Biochemist: The target is the bacterial ribonuclease VapC: MPPGKLLPDTCAWIDFLRGRQTPLAVVLEQSLLSSEVMTCGVVLLELLQGIKSPREEELVQNALQALPHLEMSRDLWIKTGKLSSRLRSKGHILPLSDIIIAVLALEHNCAVLTVDRHFEVVPGLKAIKGSL

The starting nanobody, numbered sequentially, is: DVQLQESGGGLVQAGGSLRLSCAASGSFSFNLLGGWWRQAPGKEREFVARIGPLGSTKLADSVKGRFTISIDSAENTLALQMNRLKPEDTAVYYCFARSPRLYWGQGTQVTVSS

In silico complex, binder last:
Amino acid sequence: MPPGKLLPDTCAWIDFLRGRQTPLAVVLEQSLLSSEVMTCGVVLLELLQGIKSPREEELVQNALQALPHLEMSRDLWIKTGKLSSRLRSKGHILPLSDIIIAVLALEHNCAVLTVDRHFEVVPGLKAIKGSL
Amino acid sequence: DVQLQESGGGLVQAGGSLRLSCAASGSFSFNLLGGWWRQAPGKEREFVARIGPLGSTKLADSVKGRFTISIDSAENTLALQMNRLKPEDTAVYYCFARSPRLYWGQGTQVTVSS
């Protein structure tokens, strides 16, 4: 049983929405029944940009509207830039999308549900891979 | 607050069918996750079926091929079509939905006589 708040990444949402029986989808579904599940702008953007059907676009949009949405602020953008710089100085080049997700998760005490190893190098971040 | 209301339960002979319906008060929508659990006397609640936003479904092995879960978008209701009912299906059936919080119905009795 995952504790606290969960911030699923885009791949977790795709697996769940498509009805795939991956570890990510299983954990996400269990969390929707037992825990606080959060959304954010980057995840919403990545989901919507990958959908070609207007019907599916509407369904996904409506589904995610039902969940709490974590917003970036000026201060969080600054924290994101500083984290990216620190990680680069240690040899870790992460996509901006992953750094944004990481900062939102840190700020709101969320665990990130992901198989993306980029999150492993972020100090203080809890990442769950959906191990079964 | 949203309230979920089940209907369609009752007494039926083995081999028969029932259709359960779950309606929500207000402007609620079954847009993220909705489904059914059941509880037989003296047993723990068990998963029956659920449906996701893009229409993907999952059913318990014990009901696959006999039950179908659906959403009626026009009536904004969650439905469970139960065919070829067995005495083992006797239980109180609860609907649930996540949007945004997790809500449960009060339950409806389904009794299948042999």

Structural biologist: None of these binders has been made or tested; all structures and binding effects are predictions.

Biochemist: What does R98F/P100L do in CDR3?

Structural biologist: Binder Arg98 lies against target Leu32 and hydrogen-bonds to its backbone and that of Ser35, while Pro100 rests on target Ala66. Computed binding goes down sharply, and no reliable pose emerges. Phenylalanine's side chain cannot donate hydrogen bonds, which may contribute.

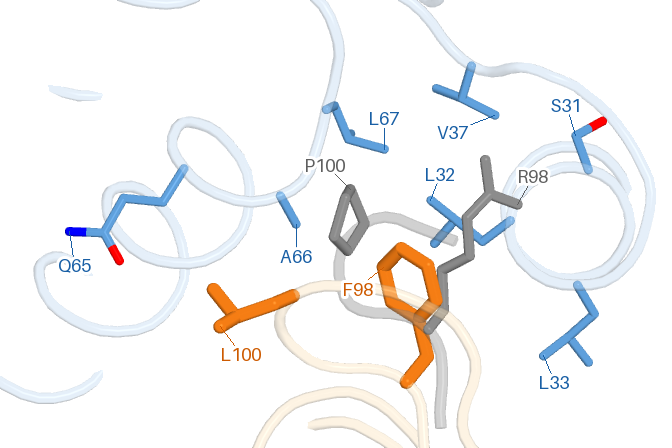
R98F/P100L near target Leu32, Leu33 and Ala66, with old side chains gray, new ones orange and target residues blue. These views use one predicted model apiece and draw its polar contacts as dashes; a bond that most other predictions lack is treated as absent in the text.

Biochemist: And L32Y/P53D/S56N?

Structural biologist: The binder's CDR1 Leu32 meets target Leu32, Ala63 and Leu67. In CDR2, Pro53 covers target Phe16, Leu17 and Ala63, and Ser56 skims target residues 16–19. The variant ranks far worse, its placement uncertain. Burying aspartate against that nonpolar surface is plausibly costly.

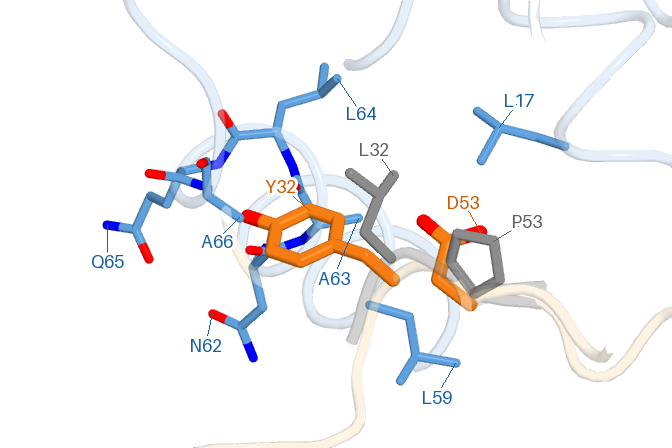
L32Y/P53D overlaid on the earlier pose, near target Leu17, Leu59 and Ala63.

Biochemist: What about L33P/S56E/F96L?

Structural biologist: Binder Leu33 contacts target Phe16, Leu32 and Leu33; binder Phe96, in CDR3, shares that last partner. The combination is predicted to diminish binding greatly and yields no trustworthy pose. Proline might distort CDR1, though the replacements cannot be separated.

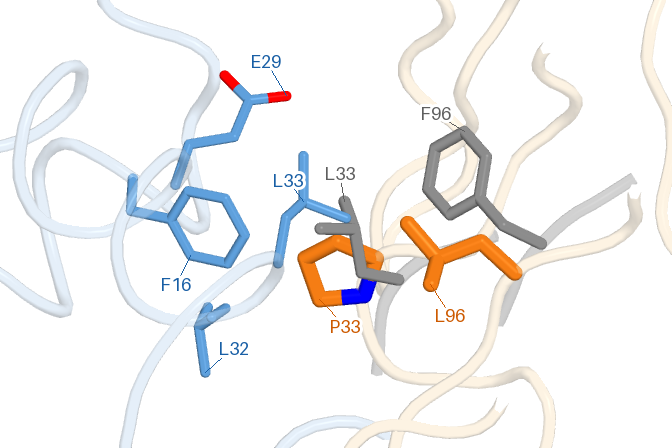
L33P/F96L beside target Phe16, Leu32 and Leu33.

Biochemist: How does L33V/L54N/F96I fare?

Structural biologist: Besides those two positions, it changes CDR2's Leu54, which nestles among target Leu17, Arg18, Glu56, Leu59 and Val60. It comes out behind in the prediction, without a settled pose. Shorter valine and polar asparagine may cover these largely hydrophobic patches poorly.

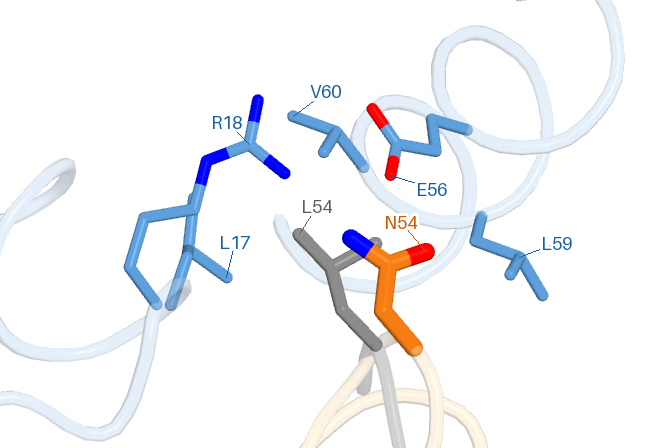
L54N overlaid on the earlier pose, among target Leu17, Leu59 and Val60.

Biochemist: What happens with N31T/S56G?

Structural biologist: CDR1's Asn31 touches target Asn62 and hydrogen-bonds to its backbone; Ser56 makes only glancing contact. The pair ranks worse, and its position is unclear. Threonine may miss that bond, or glycine may loosen CDR2.

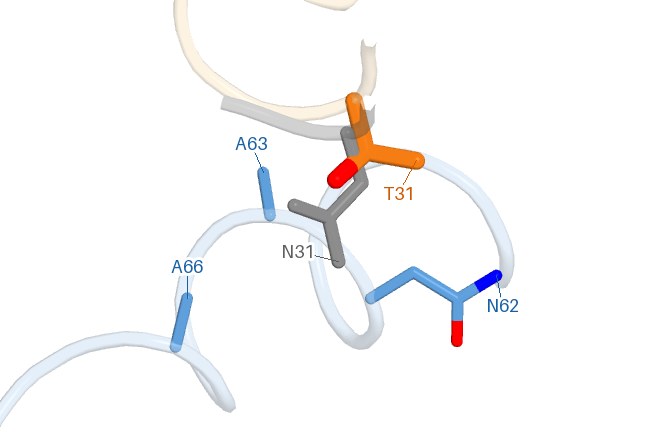
N31T beside target Asn62, Ala63 and Ala66.

Biochemist: Next is L32W/R50N.

Structural biologist: Binder Leu32 sits on its nonpolar patch, and CDR2's Arg50 forms a salt bridge with target Glu29. Computed binding goes down steeply, leaving no dependable pose. Tryptophan could crowd the patch, while asparagine lacks the charge to pair with glutamate.

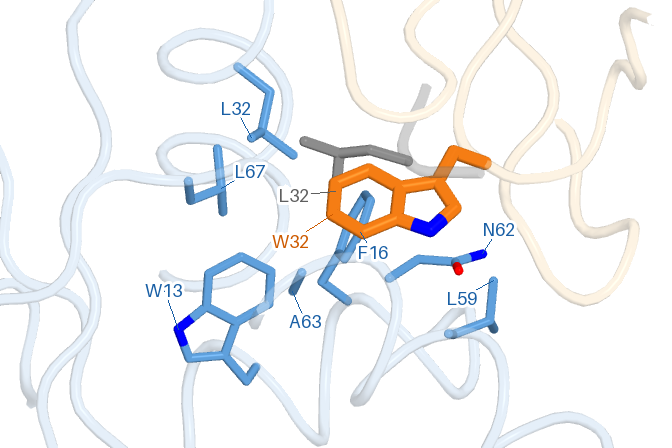
L32W among target Leu32, Ala63 and Leu67.

Biochemist: Does P53G/L102G change anything?

Structural biologist: Pro53 lies over target Phe16, Leu17 and Ala63, and CDR3's Leu102 leans on target Leu33. These replacements are predicted to diminish binding, and the pose is doubtful. Glycines probably sacrifice both hydrophobic contact and loop rigidity.

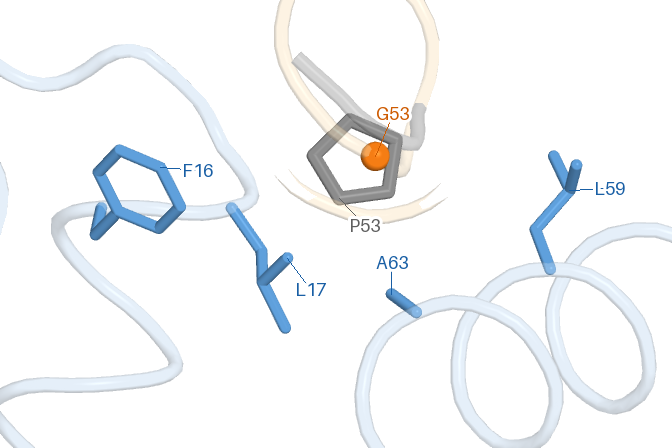
P53G near target Phe16, Leu17 and Ala63.

Biochemist: What does the S29T/K58R trial show?

Structural biologist: CDR1's Ser29 has no lasting target contact, and CDR2's Lys58 just brushes target Gln21. This variant ranks better and becomes the working design. Thr29 still makes no consistent contact, but Arg58 forms a salt bridge with target Glu29. Arginine's longer reach may explain the gain, although neither replacement is tried alone.

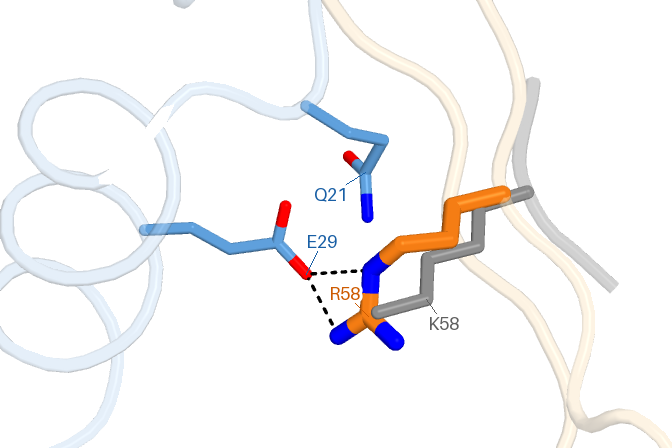
K58R with target Gln21 and Glu29.

Biochemist: On that background, what of N31S/L32Y/R98M?

Structural biologist: Asn31 now simply rests on target Asn62, binder Leu32 touches target Ala63 and Leu67, and Arg98 keeps its backbone bonds. The variant comes out far behind in the prediction, with no credible pose. Tyrosine may be too bulky, and methionine cannot supply arginine's hydrogen bonds.

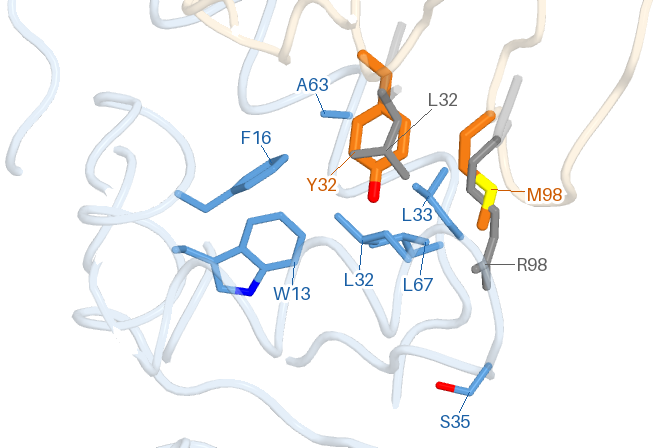
L32Y/R98M near target Leu32, Ser35, Ala63 and Leu67.

Biochemist: And N31F/R50Y?

Structural biologist: These replace the contact with target Asn62 and Arg50's salt bridge. Computed binding goes down. Phe31 spreads across target Asn62, Ala63 and Ala66, binder Trp37 reaches target Leu33, and Ser56 bonds to target Leu17's backbone. Tyr50 touches target Glu29 but is uncharged, so the lost salt bridge may outweigh those additions.

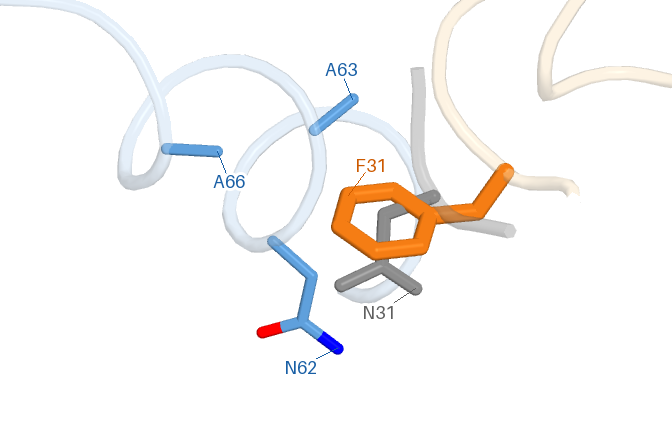
N31F beside target Asn62, Ala63 and Ala66.

Biochemist: Where does L54F/R58H land?

Structural biologist: Leu54 sits among target Leu17, Glu56, Leu59 and Val60, and Arg58 pairs with target Glu29. The variant ranks much worse and cannot be placed with confidence. Phenylalanine's rigid ring may not fit leucine's space; histidine's share is unclear from this trial.

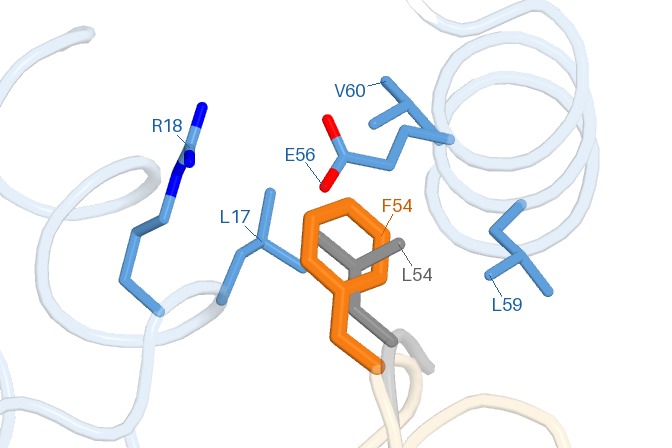
L54F among target Leu17, Glu56, Leu59 and Val60.

Biochemist: What about N31V/L32I/P53V?

Structural biologist: The outgoing residues touch target Asn62, Ala63, Leu67, Phe16 and Leu17. Computed binding is essentially unchanged, and the working design stays. Val31 has no stable contact, Ile32 meets target Phe16, Leu32, Ala63 and Leu67, and Val53 meets target Leu59 and Ala63. Modest aliphatic side chains seem acceptable here, perhaps because gains offset losses.

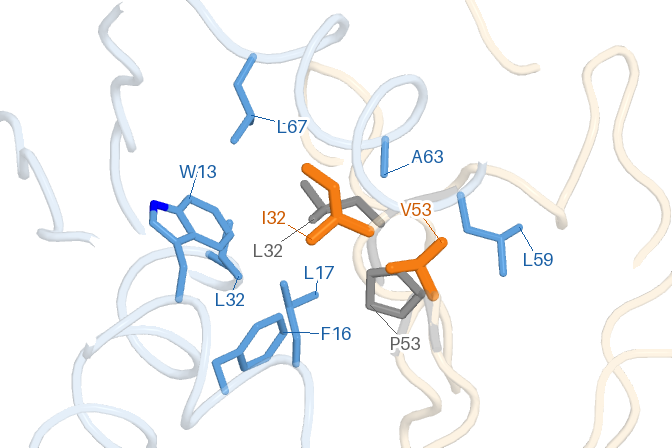
L32I/P53V near target Phe16, Leu32, Leu59 and Ala63.

Biochemist: How does F96V/R98N compare?

Structural biologist: Phe96 contacts target Leu33, and Arg98 bonds to the backbone of target Leu32 and Ser35. The pair is predicted to diminish binding. Val96 keeps its partner; Asn98 bonds only to target Leu32 and no longer lies against it. Binder Trp37 and Arg58 pick up target Leu33 and Gln21 respectively, while Asn31 loses target Asn62. The shorter side chains probably cover less surface.

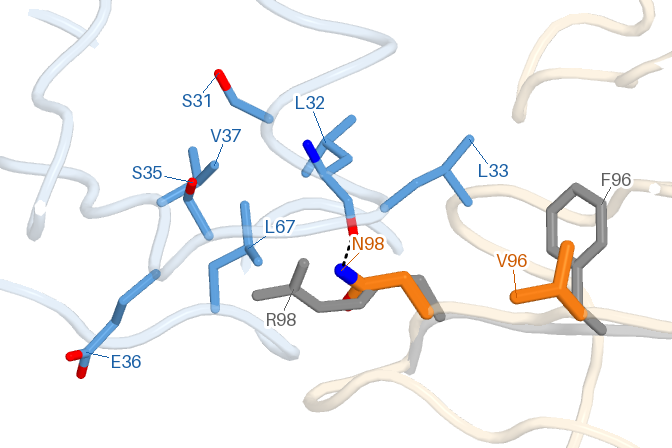
R98N/F96V near target Leu32, Leu33 and Ser35.

Biochemist: What follows from L32S/S56R/S99A?

Structural biologist: Binder Leu32 covers target Ala63 and Leu67, Ser56 skims target residues 16–19, and CDR3's Ser99 grazes target Ala66. Computed binding goes down heavily, and the pose is unresolved. Serine may leave the hydrophobic patch uncovered, and Arg56 could repel target Arg18.

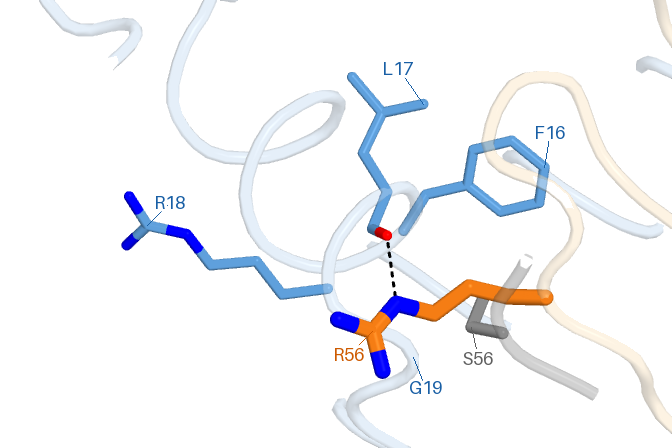
S56R beside target Leu17, Arg18 and Gly19.

Biochemist: And R58H/P100I?

Structural biologist: Arg58 bridges to target Glu29, and Pro100 rests on target Ala66. The variant comes out ahead in the prediction and becomes the working design. His58 only grazes target Gln21, Ile100 scarcely reaches Ala66, and binder Leu32 regains target Leu32. These contacts do not really explain the gain. Since histidine is tolerated here, L54F looks the likelier cause of the earlier drop.

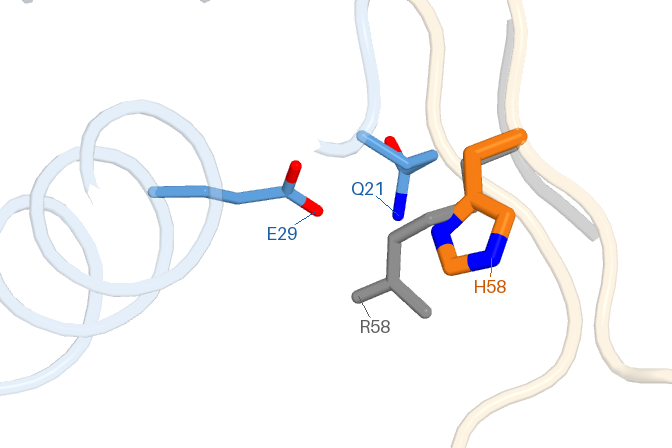
R58H with target Gln21 and Glu29.

Biochemist: What does S56T/H58R/R98K do?

Structural biologist: Ser56 and His58 only brush the target, while Arg98 holds the backbone of target Leu32 and Ser35. Together the replacements are predicted to boost binding, and all are kept. Thr56 hydrogen-bonds to target Leu17's backbone and contacts Arg18 and Gly19. Arg58 restores the bridge to target Glu29 and lies along Gln21. Lys98 loses target Ser35 but still bonds to and rests on Leu32. A firmer CDR2 grip is a plausible reason, though no single replacement can take the credit.

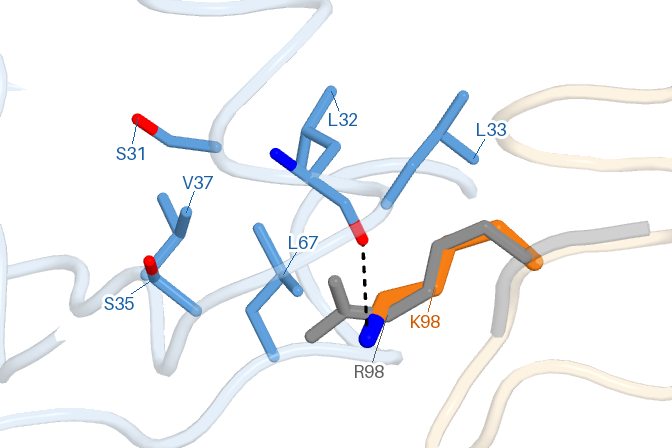
R98K near target Leu32, Leu33 and Ser35.

Biochemist: Which design is best overall?

Structural biologist: That one, carrying S29T/S56T/K58R/R98K/P100I relative to the start. It ranks far better than the starting nanobody, and its interface is predicted with confidence: DVQLQESGGGLVQAGGSLRLSCAASGSFTFNLLGGWWRQAPGKEREFVARIGPLGTTRLADSVKGRFTISIDSAENTLALQMNRLKPEDTAVYYCFAKSIRLYWGQGTQVTVSS

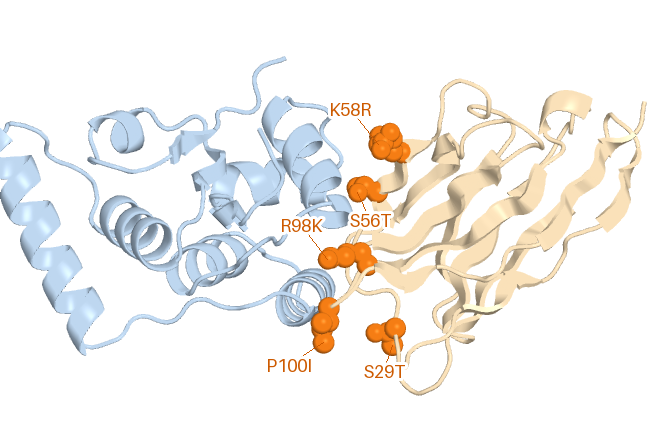
The final complex, with the target pale blue, the binder pale orange and side chains differing from the start as orange spheres.

Biochemist: So what does this target want from a binder?

Structural biologist: The predictions favor nonpolar cover for its helical face: medium aliphatic side chains at binder positions 32, 33 and 54, proline or perhaps valine at 53, and Phe96 and Leu102 over target Leu33. Around that core, they favor Arg50 facing target Glu29, with Arg58 as a useful but dispensable partner, threonine at 56 against the target's Leu17–Gly19 stretch, and a long, positively charged hydrogen-bond donor at 98 for target Leu32's backbone.

They disfavor aromatics at binder 32 or 54, polar residues or glycine in the hydrophobic core, charge at 56, and uncharged residues at 50 or 98. Every trial combines replacements, so these preferences for individual positions remain inferences.